# Substitutions in a minibinder against a Ruminococcus DUF6291 protein

The starting design is a 94-residue minibinder that lays its first two helices against a helical surface of its target, a DUF6291 domain-containing protein from Ruminococcus.

Target sequence, possibly a single domain of the protein: MKKPKGFFTYFHHSAMINHLTDEQAGRLYKALLRYGDEEIETDFEDDRTCALAFIVLKGEVDLNFERYAEACENRSKAAKEREAKKRKICKKA

Starting binder: SPRDQMIAFIFSILMVLVKNQATVKESSDAILSLVKLIAPDKPTDPKALKADVANALKTGKTQKEKVDGLINVIGKYSGDEDAKNKLKALLRQQ

On the binder's first helix, Phe9, Ile13, Val16 and Leu17 cover a hydrophobic patch formed by target Met16, Leu52 and Val56, with binder Ser12, Lys19 and Asn20 alongside. From the second helix, Glu26, Leu34 and Leu37 meet target Gly59, Leu52 and Arg48, respectively.

All structures and binding outcomes here are computed, not measured. Each trial makes a substitution in the template, meaning the best design so far, and is judged against it.

## Trial 1: Serine in place of Asn20

Should the binder carry serine in place of Asn20, its affinity is predicted to rise. The asparagine hydrogen-bonds to target His12 and Glu60, whereas serine only rests against Glu60 in this model. Binder Lys36 picks up a backbone hydrogen bond to target Arg48, but the contacts do not clearly explain the gain. Ser20 joins the template.

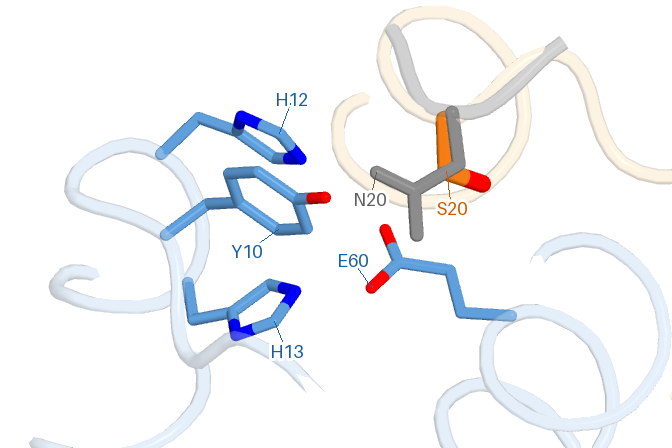
Serine (orange) in place of Asn20 (gray), with target Tyr10, His12, His13 and Glu60 in blue. These views use one predicted model apiece and draw its polar contacts as dashes; only those that persist from model to model count as bonds in the text.

## Trial 2: Valine in place of Ile13

The affinity forecast for valine in place of Ile13: no real departure from the template. The shorter side chain keeps target Met16 and trades Val56 for Leu52, so it stays on the hydrophobic patch. The template keeps Ile13.

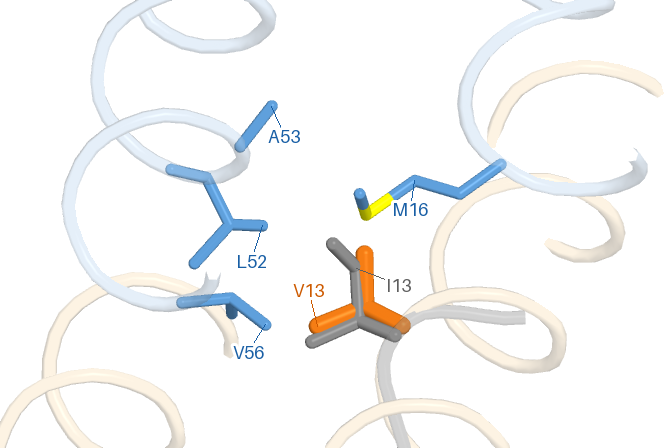
Valine in place of Ile13, with target Met16, Leu52, Ala53 and Val56.

## Trial 3: Tyrosine in place of Lys36

When it comes to tyrosine in place of Lys36, predicted binding stays about where it was. Lysine has a backbone hydrogen bond with target Arg48. Tyrosine both hydrogen-bonds to that arginine and lies against it, with no evident benefit, so Lys36 stays.

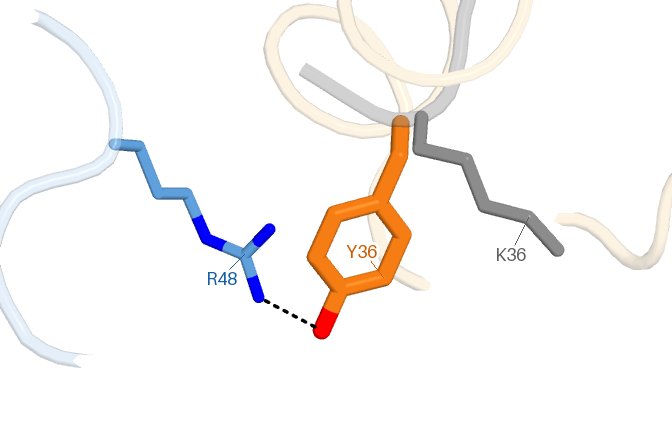
Tyrosine in place of Lys36, with target Arg48.

## Trial 4: Aspartate in place of Ser12

With aspartate in place of Ser12, affinity is expected to rise. Aspartate retains serine's contacts with target Ala15 and Met16 and also reaches His19, touching it and forming a hydrogen bond. A carboxylate is a good partner for histidine, which plausibly explains the gain.

Elsewhere, binder Ser20 gains a hydrogen bond to target His12, while binder Ile13 loses target Val56 and binder Lys36 loses its bond to target Arg48. Asp12 is carried forward.

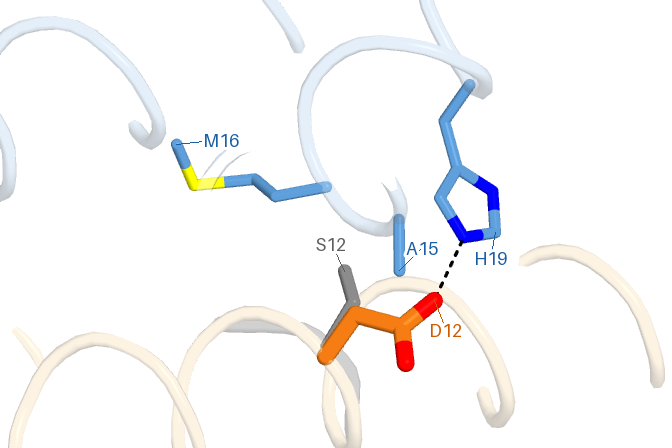
Aspartate in place of Ser12, with target Ala15, Met16 and His19.

## Trial 5: Tyrosine in place of Leu34

The prediction for tyrosine in place of Leu34: affinity level with the template. Leucine sits against target Leu52, which the tyrosine only grazes. Binder Phe9 and Ile13 gain contacts on the hydrophobic patch, perhaps compensating. Leu34 remains.

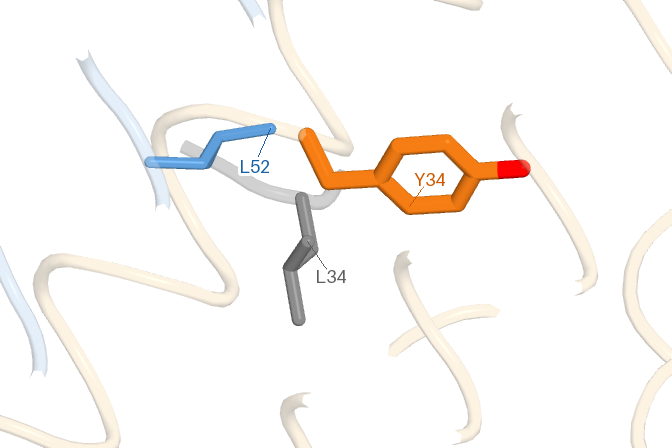
Tyrosine in place of Leu34, with target Leu52.

## Trial 6: Asparagine in place of Asp12

As for asparagine in place of Asp12, modelled binding gets worse. The amide still touches target Ala15 and Met16 and hydrogen-bonds to His19, but no longer nestles against that histidine. Binder Ser20 also loses its bond to target His12. Since aspartate and asparagine are so alike in size, the negative charge probably matters. Asp12 stays.

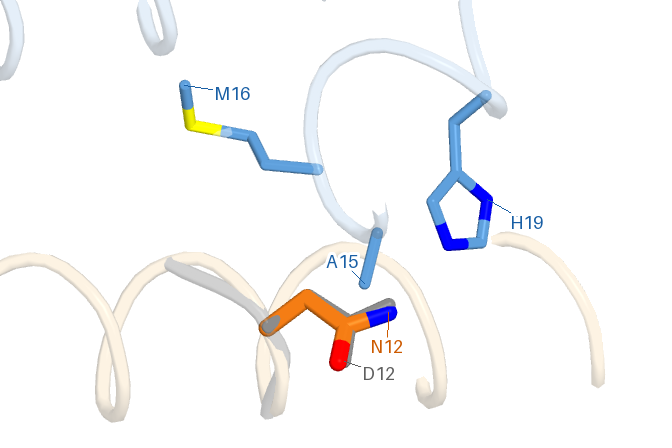
Asparagine in place of Asp12, with target Ala15, Met16 and His19.

## Trial 7: Arginine in place of Glu26

Should the binder carry arginine in place of Glu26, its computed affinity holds steady. Both side chains lie over target Gly59. Glutamate sits near the like charge of target Asp62; arginine forms a salt bridge with it but approaches the positive target Lys58. One repulsion may simply replace another, and the template is unchanged.

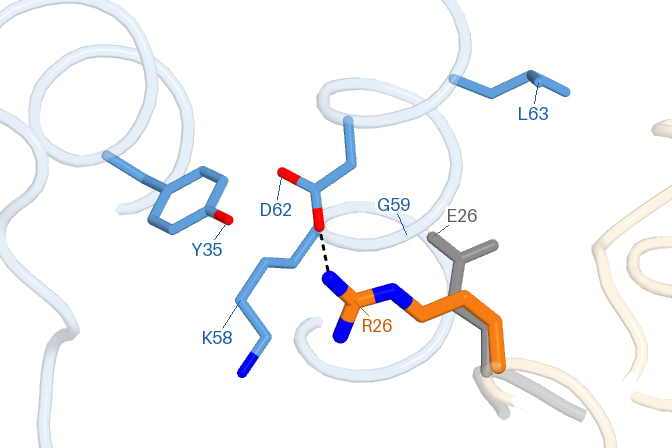
Arginine in place of Glu26, with target Lys58, Gly59 and Asp62.

## Trial 8: Leucine in place of Ser33

The affinity forecast for leucine in place of Ser33: a decline from the template. Serine hardly reaches target Leu52 and Ile55, while leucine presses against both, and binder Ile13 gains target Leu52 and Val56. Binder Ser20 does lose its hydrogen bond to target His12, but the contacts give no clear reason for the decline. Ser33 is kept.

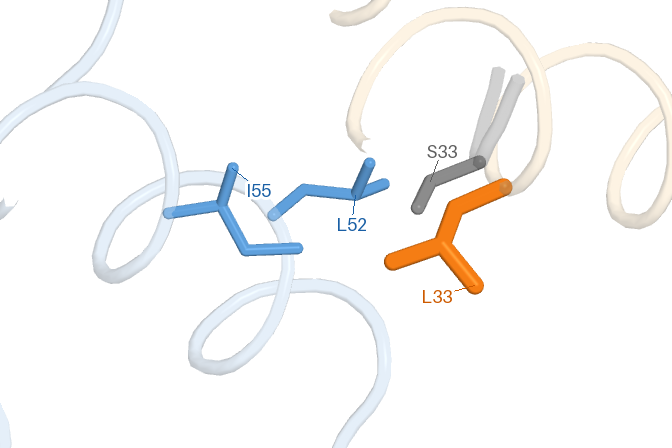
Leucine in place of Ser33, with target Leu52 and Ile55.

## Trial 9: Arginine in place of Gln5

When it comes to arginine in place of Gln5, predicted binding is about the same. Either residue merely brushes target His19, suggesting a position too peripheral to matter much. Gln5 stays.

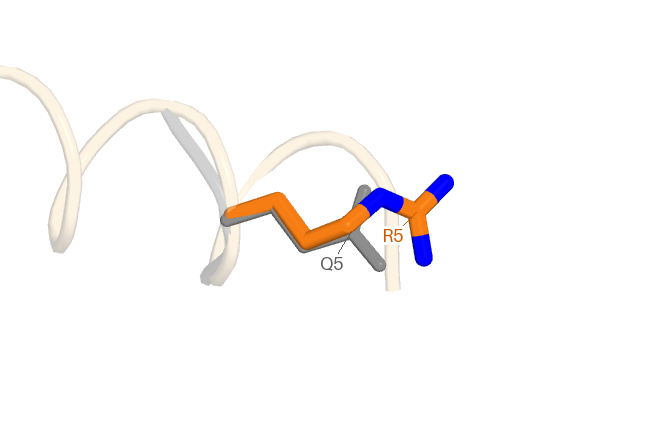
Arginine in place of Gln5, with no target residue near enough to draw.

## Trial 10: Threonine in place of Glu26

Should the binder carry threonine in place of Glu26, its affinity is predicted to rise sharply. Threonine still covers target Gly59 but puts no negative charge beside Asp62. Arginine also removes that charge, without benefit, so the likely advantage is a compact, neutral side chain that repels neither target Asp62 nor Lys58.

Binder Ile13 regains target Leu52 and Val56, though it also does so in trials that bring no improvement. Thr26 enters the template.

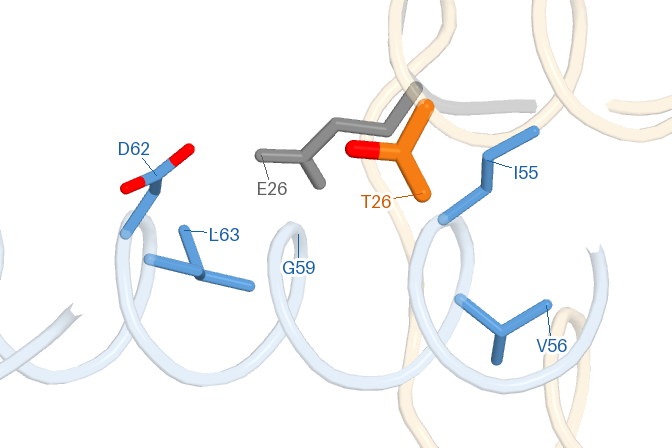
Threonine in place of Glu26, with target Ile55, Val56, Gly59, Asp62 and Leu63.

## Trial 11: Serine in place of Phe9

The prediction for serine in place of Phe9: lower affinity than the template. The aromatic ring spans target His19, Thr49 and Leu52, whereas serine reaches only His19. Binder Ile13 also slips off target Val56. Lost hydrophobic coverage is the probable cost, and Phe9 is retained.

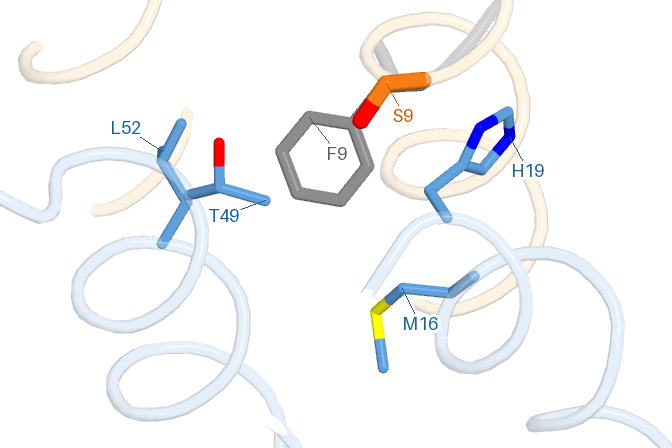
Serine in place of Phe9, with target Met16, His19, Thr49 and Leu52.

## Trial 12: Valine in place of Ile13

As for valine in place of Ile13, now alongside Asp12 and Thr26, modelled binding stays about where it was. Valine holds target Met16 and Leu52 but gives up Val56, while binder Phe9 gains target Met16. Either branched side chain seems adequate, and Ile13 stays.

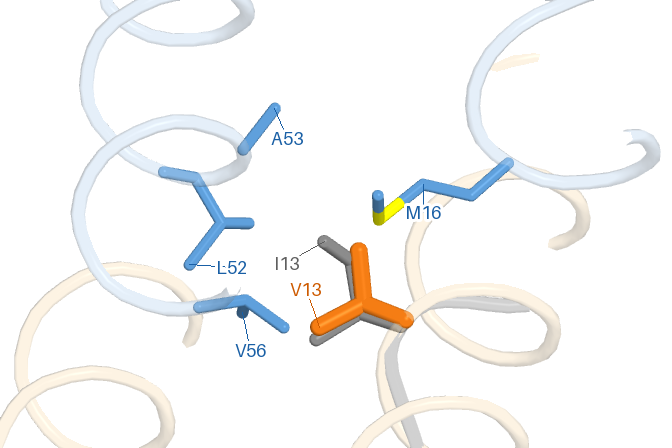
Valine in place of Ile13, with target Met16, Leu52, Ala53 and Val56.

## Trial 13: Methionine in place of Leu37

With methionine in place of Leu37, affinity is expected to hold steady. Leucine leans on target Arg48, and the longer methionine reaches Leu52 as well, to no apparent advantage. Leu37 remains.

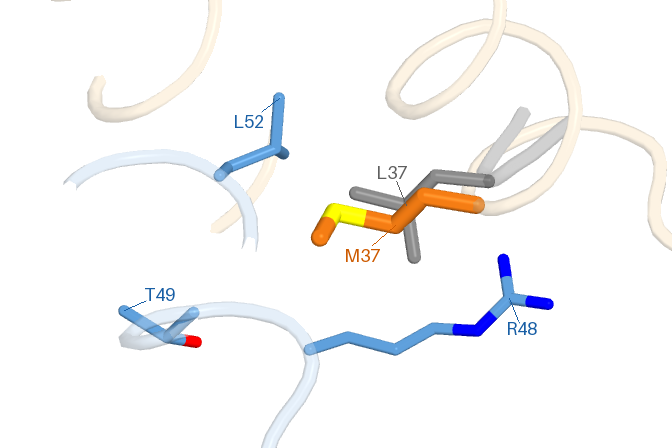
Methionine in place of Leu37, with target Arg48, Thr49 and Leu52.

## Trial 14: Isoleucine in place of Leu34

The affinity forecast for isoleucine in place of Leu34: on a par with the template. Both isomers touch target Leu52, so the position of the branch seems unimportant. The template keeps Leu34.

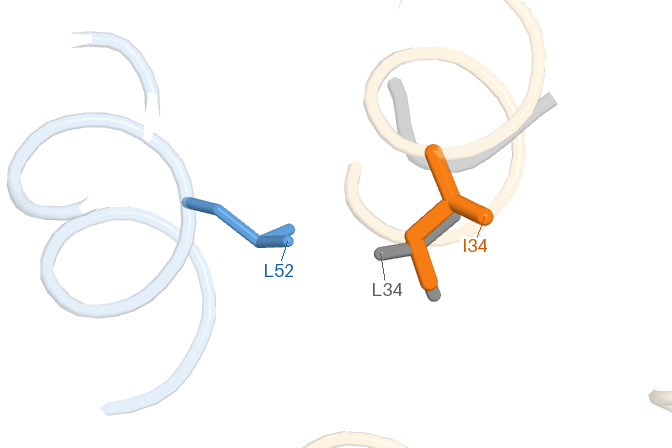
Isoleucine in place of Leu34, with target Leu52.

## Trial 15: Leucine in place of Ser33

When it comes to leucine in place of Ser33 on the template with Thr26, predicted binding is essentially unchanged. Serine now touches target Leu52 and hydrogen-bonds to Arg48, including through the backbone. Leucine keeps Leu52 and exchanges those bonds for contact with target Ile55, possibly an even trade. Ser33 stays.

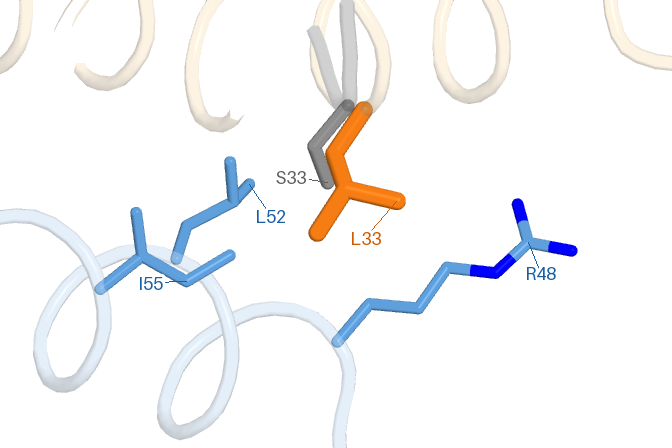
Leucine in place of Ser33, with target Arg48, Leu52 and Ile55.

## Trial 16: Serine in place of Ala8

Should the binder carry serine in place of Ala8, its computed affinity stays level. Both small residues only skim target His19, and the added hydroxyl finds no hydrogen-bond partner on the target. Ala8 is kept.

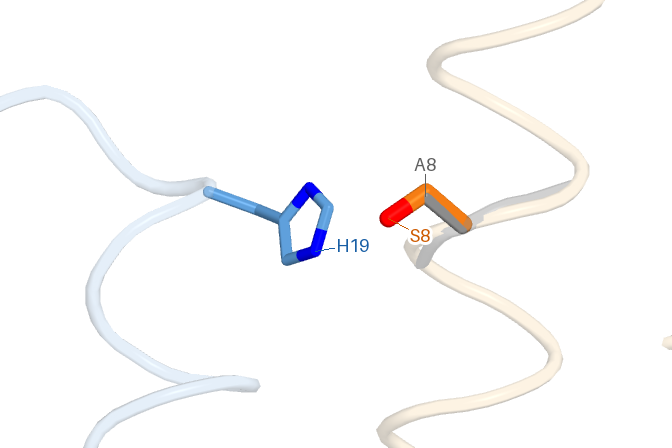
Serine in place of Ala8, with target His19.

## Trial 17: Glutamine in place of Leu37

The prediction for glutamine in place of Leu37: no real change in affinity. Glutamine rests against target Arg48 as leucine does, suggesting that this contact does not require a hydrophobic residue. Leu37 stays.

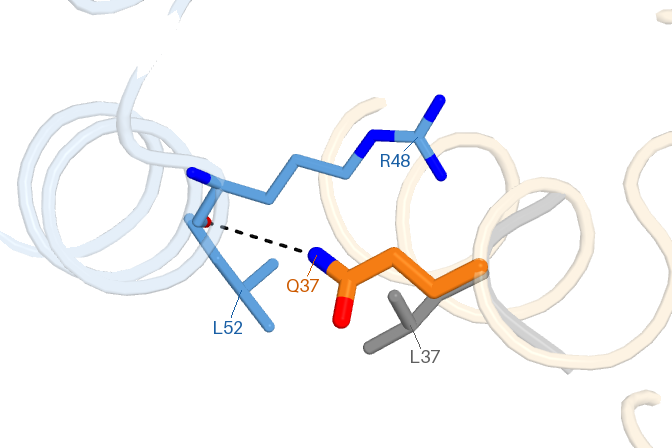
Glutamine in place of Leu37, with target Arg48 and Leu52.

## The design with Asp12, Ser20 and Thr26

The best design overall has aspartate in place of Ser12, serine in place of Asn20 and threonine in place of Glu26. It is predicted to bind far better than the start, with a confidently modelled interface.

Final binder: SPRDQMIAFIFDILMVLVKSQATVKTSSDAILSLVKLIAPDKPTDPKALKADVANALKTGKTQKEKVDGLINVIGKYSGDEDAKNKLKALLRQQ

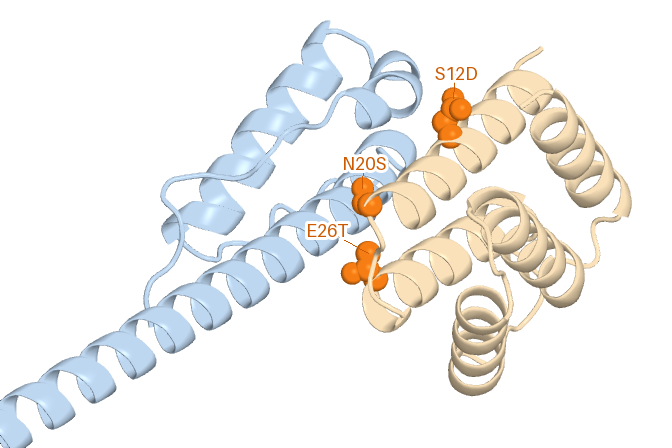
The final complex, with the target pale blue, the binder pale orange and the side chains that differ from the start as orange spheres.

## What this target wants from a binder

The predictions favor a hydrophobic center over target Met16, Leu52 and Val56, supplied by binder Phe9, Ile13, Val16 and Leu17. Position 9 does better with its large ring than with serine, while position 13 accepts isoleucine or valine. Val16 and Leu17 are untested.

Around that center, the largest predicted gain comes from small, neutral threonine at binder position 26, over target Gly59. Position 12 favors aspartate facing target His19. Position 20 favors serine over asparagine, and in the final model it hydrogen-bonds to target His12 and Glu60. Binder positions 5, 8, 34, 36 and 37 tolerate the substitutions tried without gaining from them.

The predictions argue against shrinking binder Phe9 to serine, neutralizing Asp12 or placing a long, charged side chain at position 26. Leucine at position 33 is also best avoided: despite its added hydrophobic contact, it is neutral or harmful depending on the template.